Designing a nanobody against PhnG

The target is the phosphonate C-P lyase system protein PhnG from Staphylococcaceae, possibly just one domain of it: MNKKRWTSLFIKYGKEEATDFLDTYRNAVPFQIISEPTEGLTMIKVREHAENSLFYIGEMLVTETKIRQEQTIGLGVVKGSNRNLSMAVAFIDLCFSLDLLTDELEQILESLEVKEAAYIEARTQEILKTKVDFDMMAE

The starting binder is a 117-residue nanobody: QVQLQESGGGLVEAGGSLRLSCLGSGLFSLRPELGWFRQAPGKEREFVASIRRSTGSTNYADSVKGRFTISRDNAKNTVYLQMSSLKPEDTAVYYCAGRRRRRGYVWGQGTQVTVSS

A model of the two together, with the target as the first chain:
């Protein structure tokens, strides 16, 4: 599972799981904080296919954290203002980069995939209800 | 950051026993899977045994089942290979290894085991 995917799972479905993981394991994996959790704005960019150019469509508030274990960096960039989650994602990134606790992390991520599937199913049912209820014609 | 040190190798008679130890760095015990490989002269490095951190589950090559036992001591950041009923064909350099998630291993420097007939 790539970083973009597992970060999305934690942000959307696993905030408590991420912060609990940090609290559980932070004393076993010592690290230095290089950049404290800090809110900032980042540009939302879209690459135009035909001309391969970038153009700006907006700004997004993020919280960013940078930590280090010796020569290995963990980065946590999360949408919104959430310092604890940013720190937790940075710690998880560090653990993946060090190849530590990866069975525990994959187990959490599998549970988050289940939550995602349940959310998608519920949303699909609401869309189907709205489609059936909306119309000038009988279905 | 390869920081694995094997010890316990040596010369032993067939039918004898040895215990190999692998001392890792402070984070070694947090790797998902730890194990032992061996390489006899002129042969490829082959899997011997492994132990998984999360479950304690062990795996053994068919050639060593029932004779070798892998174990770990997380407090000492150490993994062990207890070898018994040793045979001349067990003669090899034994390597400690920590599994990397994508593929491959972090290796130790190896310890020689020689089994005389």
């Amino acid at each position: 599972m790539n970083k973009k995917r597992w970060t999305s799972l934690f942000i959307k479905y696993g905030k408590e799981e991420a912060t609990d993981f940090l609290d559980t394991y932070r004393n076993a994996v010592p690290f230095q904080i290089i950049s404290e959790p800090t809110e900032g704005l980042t540009m939302i960019k879209v690459r135009e296919h035909a001309e391969n150019s970038l153009f700006y469509i907006g700004e997004m508030l993020v919280t960013e954290t940078k930590i280090r274990q010796e020569q290995t960096i963990g980065l946590g960039v999360v949408k919104g203002s959430n310092r604890n989650l940013s720190m937790a994602v940075a710690f998880i990134d560090l653990c993946f980069s060090l190849d530590l606790l990866t069975d525990e992390l994959e187990q959490i991520l599998e549970s988050l995939e289940v939550k995602e599937a349940a959310y998608i199913e519920a949303r699909t049912q609401e869309i189907l209800k709205t489609k059936v209820d909306f119309d000038m014609m009988a279905e | 950051q390869v920081q694995l040190q094997e010890s316990g190798g040596g010369l032993v008679e067939a039918g004898g026993s040895l215990r190999l130890s692998c001392l890792g760095s402070g984070l070694f015990s947090l790797r998902p899977e730890l194990g032992w490989f061996r390489q006899a002269p002129g042969k490829e490095r082959e899997f011997v045994a492994s132990i998984r951190r999360s479950t304690g589950s062990t795996n053994y090559a068919d050639s060593v089942k029932g004779r070798f036992t892998i174990s770990r001591d997380n407090a000492k950041n150490t993994v062990y290979l207890q070898m018994s009923s040793l045979k001349p064909e067990d003669t090899a350099v034994y390597y400690c290894a920590g599994r990397r998630r994508r593929r491959g291993y972090v290796w130790g420097q190896g310890t020689q085991v020689t089994v005389s007939s």

The site centers on target residues 98 to 106, where a loop and its flanking helical residues mix leucines (L98, L100, L101) with acids (D99, D103, E104, E106). Target A28 and V29 lie alongside. Binding outcomes here are predicted from modeled target–binder complexes, so neither structures nor outcomes are measured.

Nanobody numbering is sequential, and all mutations are in the binder. At the start, its CDR1 residue L27 rests against target V29 and L100, while L30 contacts target A28, L100 and L101. In CDR2, R52 and R53 form salt bridges with target D103 and E104 respectively, and S54 hydrogen-bonds to D103.

Problem: What do L30A and P32R in CDR1, with R53F in CDR2, do to the starting design?

Solution: The step is predicted to be deleterious, and the starting design stays the current lead. The variant cannot be placed reliably, so its contacts are unknown. Alanine may leave a gap where binder L30 meets the target's leucines, but the mutations are not tested separately.

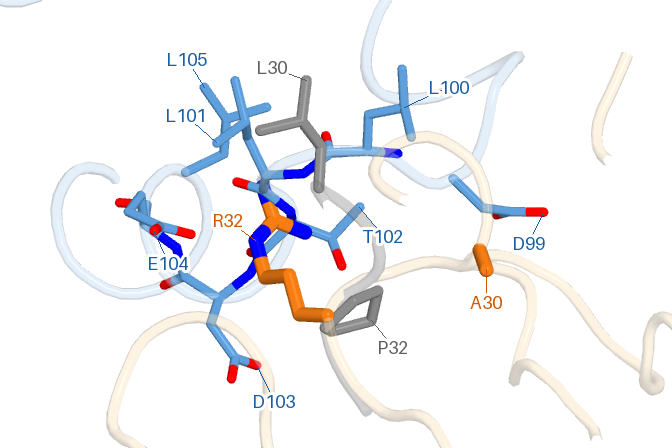
L30A and P32R, overlaid on the earlier pose near target D99 to L105, with old side chains gray, new ones orange and target residues blue. Here and below, any dashes link polar atoms that lie close in one sampled model; the description keeps to bonds found in a majority of the models.

Problem: What if P32R and R53F are combined with R31Y in CDR1?

Solution: Predicted affinity is higher, and all three mutations carry forward. Binder positions 31 and 32 previously only graze the target. Now Y31 lies against target L100, and R32 pairs with target D103. F53 trades the salt bridge for packing against target L101 and E104. CDR3 gains hydrogen bonds to target L98 and D99, although binder L30 loses target L101 and S54 loses its hydrogen bond. Since P32R and R53F appear in both steps, the difference lies in keeping L30, adding Y31, or both.

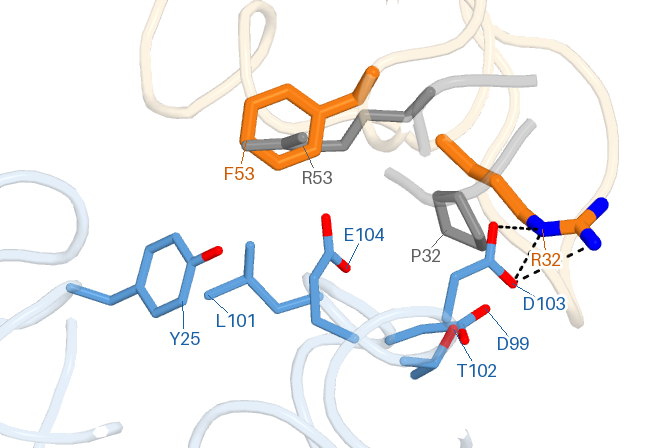
R53F and P32R beside target L101, D103 and E104.

Problem: How does the design respond to R32Y, R52S and F53A?

Solution: The predicted effect is strongly negative, with no dependable binding geometry. The mutations remove both binder arginines paired with target D103 and the ring against target L101, plausibly too much support to lose at once.

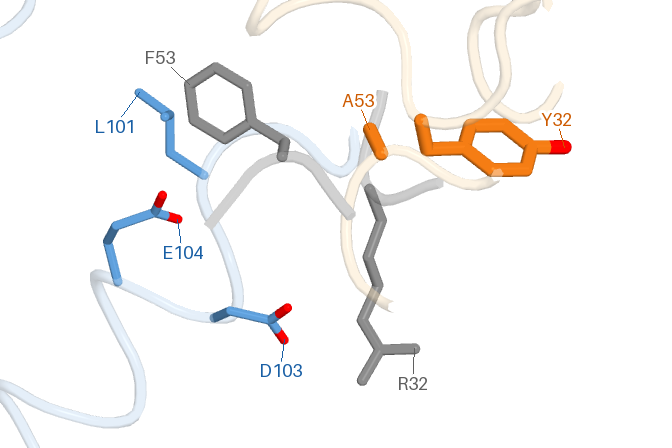
F53A and R32Y near target L101, D103 and E104.

Problem: What happens with R100K and R102H in CDR3?

Solution: This pair is predicted to be beneficial and joins the current lead. Like the arginine before it, binder K100 hydrogen-bonds to the backbone of target L98 and lies against D99 and L100. Binder H102 keeps the backbone hydrogen bond to target D99 and adds another bond to that residue. This may outweigh the hydrogen bond lost between binder R103 and the backbone of target S97.

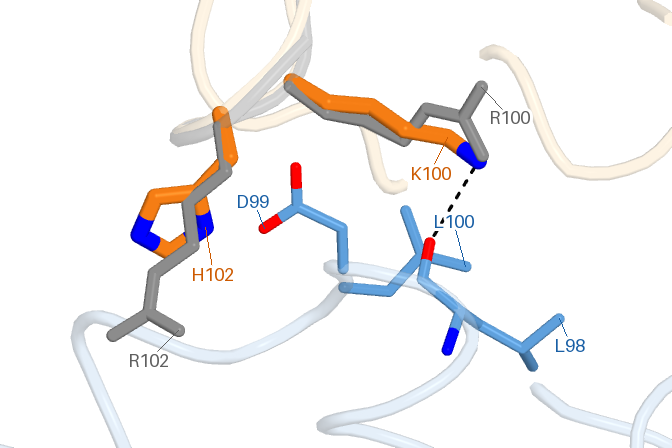
R100K and R102H with target L98, D99 and L100.

Problem: What comes of F53K together with K100R?

Solution: The variant is far inferior by the score, and the model finds no convincing placement. Arginine at binder position 100 is compatible with earlier complexes, so suspicion falls more on exchanging the ring of F53, which lies against target L101, for a flexible lysine.

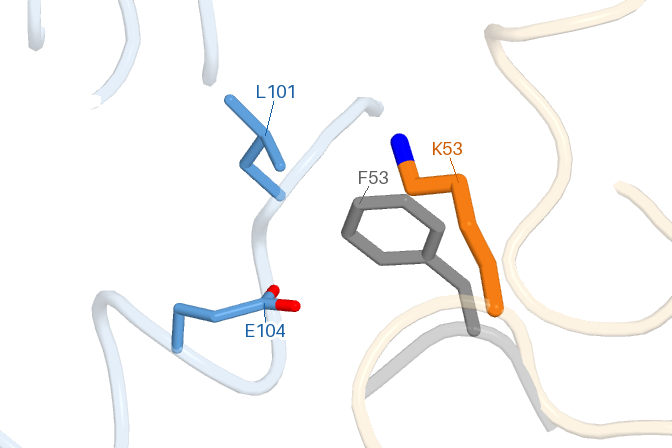
F53K, overlaid on the earlier pose beside target L101 and E104.

Problem: How do R101K and R103S in CDR3 fare?

Solution: The predicted effect is positive, and both are kept. Binder position 101 retains its backbone hydrogen bond to target D99, but its salt bridge moves from target D103 to E106. Binder position 103 only brushes target D99, before and after. Because binder R32 and R52 already serve target D103, reaching a different acid may spread the positive charge more usefully.

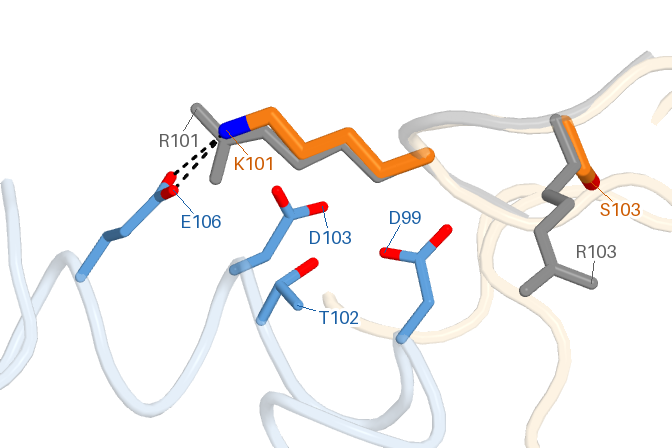
R101K and R103S near target D99, D103 and E106.

Problem: What about R99Y, K101R and S103R, all in CDR3?

Solution: Predicted affinity is much lower, and the pose becomes uncertain. Two of the mutations undo the previous gain. Binder R99 has no stable target contact to lose, so any harm from tyrosine might come through loop shape or overall charge.

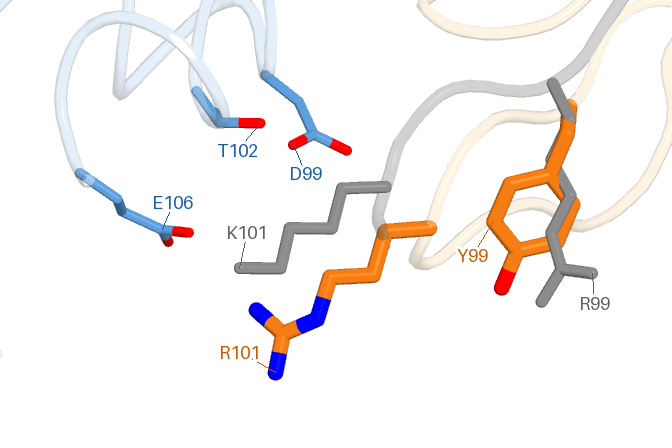
K101R and R99Y, overlaid on the earlier pose near target D99, T102 and E106.

Problem: What do S29F and L34Y in CDR1 do alongside F53R?

Solution: The result is superior by the score and becomes the current lead. Binder F29 reaches target A28, giving a hydrophobic contact where serine has no lasting one. R53 regains the salt bridge with target E104 in place of the ring's packing. Binder position 34 makes no persistent contact as either residue. Both new interactions are chemically sensible, but neither can take sole credit.

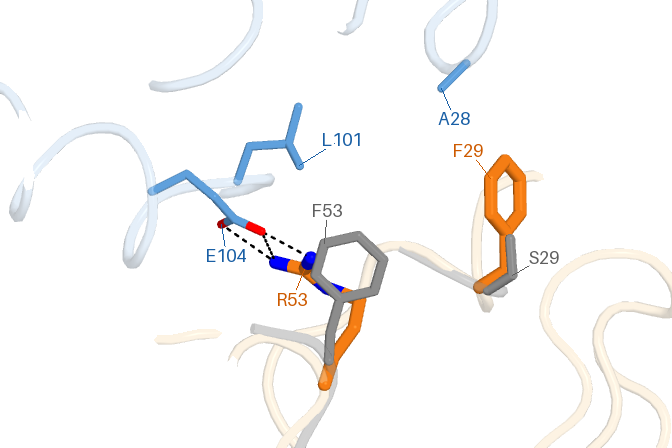
F53R and S29F with target A28, L101 and E104.

Problem: Where do L27N, R53I and S103I take the design?

Solution: They are predicted to be strongly deleterious, leaving no trustworthy pose. Asparagine puts a polar group where binder L27 meets target L100, and isoleucine at 53 cannot pair with target E104. Either could be costly.

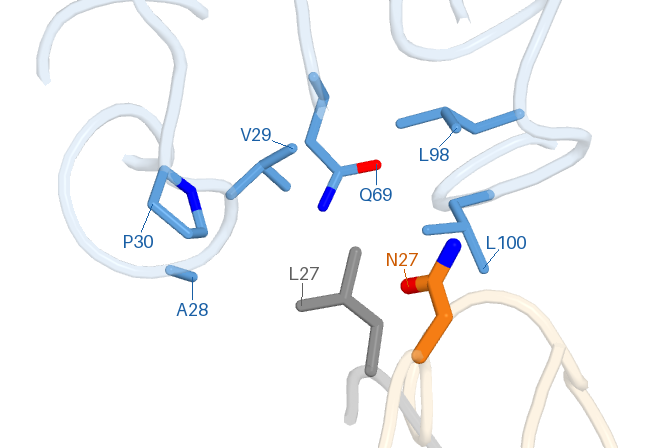
L27N, overlaid on the earlier pose among target A28, V29, L98 and L100.

Problem: What is the effect of R53V with S103Q?

Solution: Predicted affinity falls sharply. Binder V53 gives up the salt bridge to target E104 and makes no stable contact in return, while binder Q103 grazes target D99 just as serine does. Position 53 is the likelier cause, since valine is uncharged and probably too short to pack as phenylalanine can.

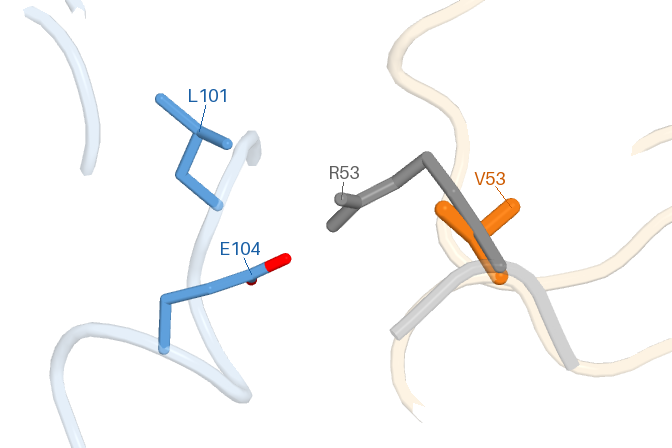
R53V beside target L101 and E104.

Problem: How does R53Y perform with K100R and K101R?

Solution: By the score it is far inferior, and its placement is unreliable. Tyrosine gives up the charge pairing with target E104 while both CDR3 lysines become bulkier. Phenylalanine at 53 appears in earlier leads, so an aromatic ring alone does not explain the result.

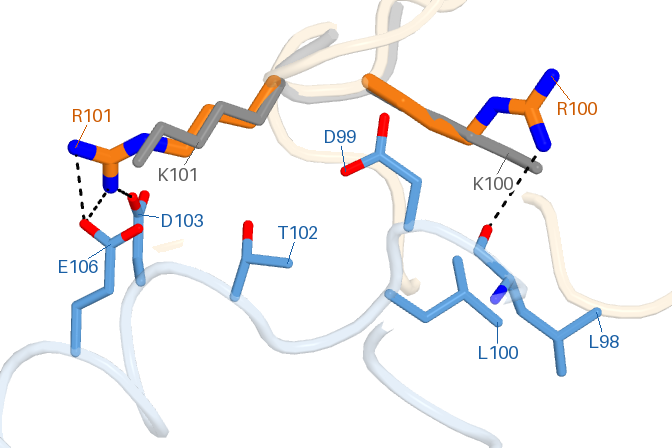
K101R and K100R near target L98, D99, L100 and E106.

Problem: What follows from R32K and R52D?

Solution: The pair is predicted to be neutral, and the current lead is unchanged. Binder K32 preserves the salt bridge with target D103, while D52 replaces a salt bridge with a like charge near that acid. Binder K101 gains a salt bridge to target D103, which may compensate for the expected repulsion.

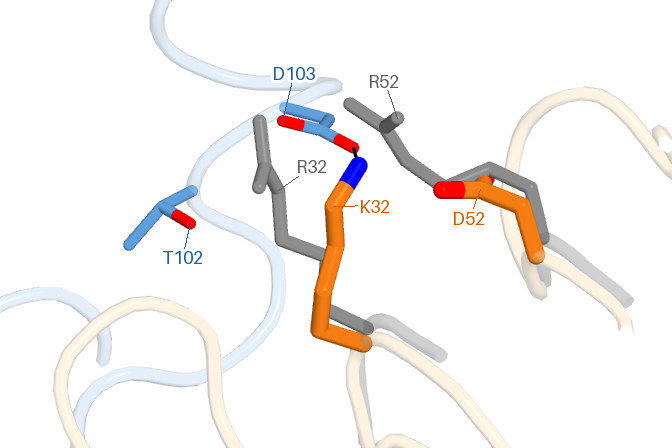
R32K and R52D next to target T102 and D103.

Problem: What happens when R32K comes with Y31E and R53K?

Solution: The predicted effect is large and negative, and no pose is well supported. K32 keeps its salt bridge in the previous step, which points toward the other mutations. Glutamate replaces the ring against target L100 and brings negative charge to an acidic site, while lysine at 53 may not reproduce arginine's hold on target E104.

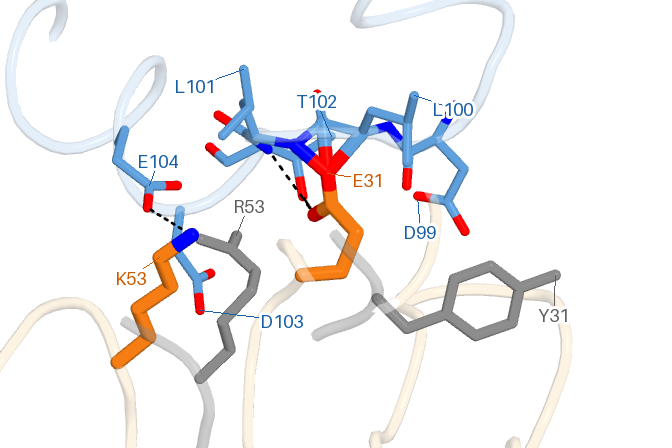
R53K and Y31E near target L100, L101, D103 and E104.

Problem: What do K100R and K101R do on their own?

Solution: Predicted affinity is lower, so the lysines stay. The arginines keep the hydrogen bonds to target L98 and D99 and the salt bridge to E106. Only the packing of binder position 101 against E106 disappears, so the contacts explain little. The drop is smaller than with R53Y included, suggesting that tyrosine carries a cost of its own.

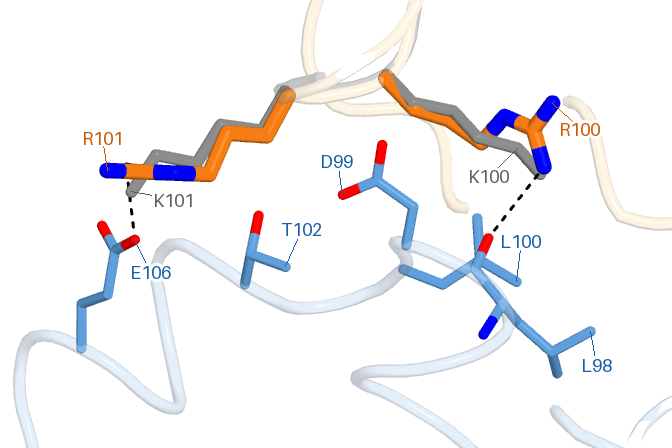
K100R and K101R with target L98, D99, L100 and E106.

Problem: What is the outcome of R53I, K101L and S103H?

Solution: This combination is predicted to be highly deleterious, and the model cannot settle on a complex. Hydrophobic side chains replace the binder's partners for target E104 and E106, which probably leaves both acids poorly matched.

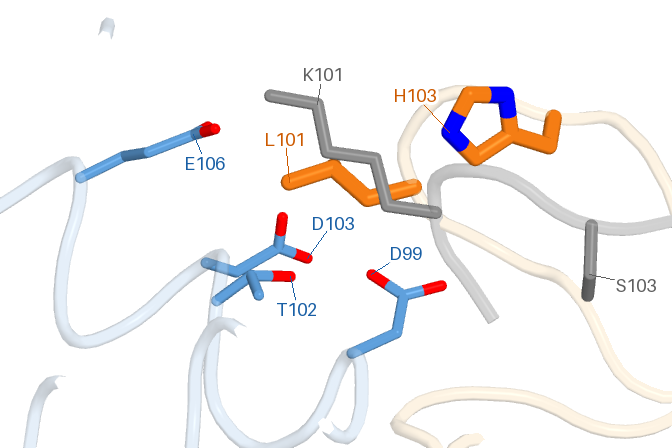
K101L and S103H near target D99, D103 and E106.

The best design overall comes from the eighth step: QVQLQESGGGLVEAGGSLRLSCLGSGLFFLYREYGWFRQAPGKEREFVASIRRSTGSTNYADSVKGRFTISRDNAKNTVYLQMSSLKPEDTAVYYCAGRKKHSGYVWGQGTQVTVSS

It carries S29F, R31Y, P32R, L34Y, R100K, R101K, R102H and R103S, with arginine restored at 53. It is far superior to the start by the score, and its interface is modeled with confidence.

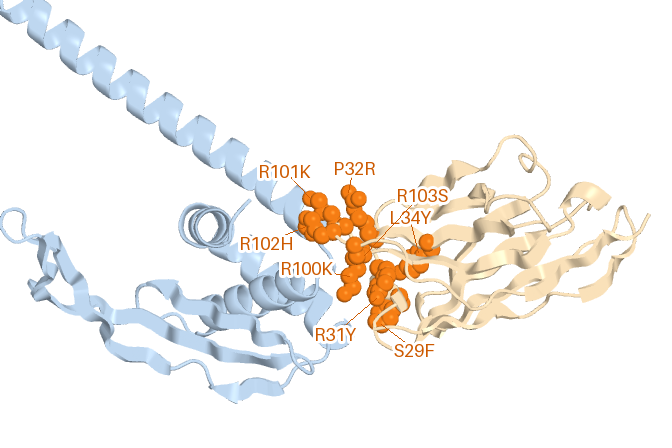
The final complex, with the target pale blue, the binder pale orange and side chains that differ from the start as orange spheres.

The predictions favor a binder that covers this target's hydrophobic patch and meets its acids with positive charge. In CDR1, L27, F29, L30 and Y31 provide hydrophobic or aromatic cover for target A28 and L100. Binder R32, R52 and S54 gather around target D103, and R53 pairs with target E104. In CDR3, lysines at 100 and 101 are favored over a pair of arginines, reaching the target's L98 backbone and E106, while H102 hydrogen-bonds to target D99.

The predictions argue against small, polar or acidic replacements at binder positions 27, 30 and 31, and against stripping the positive partners from the target's acids, though losing R52 is tolerated alongside R32K. At binder position 53, arginine is favored and phenylalanine is workable, whereas alanine, valine, isoleucine, tyrosine and lysine appear only in variants with much lower predicted affinity. Every step changes several residues, so these preferences are firmer for combinations than for any single mutation.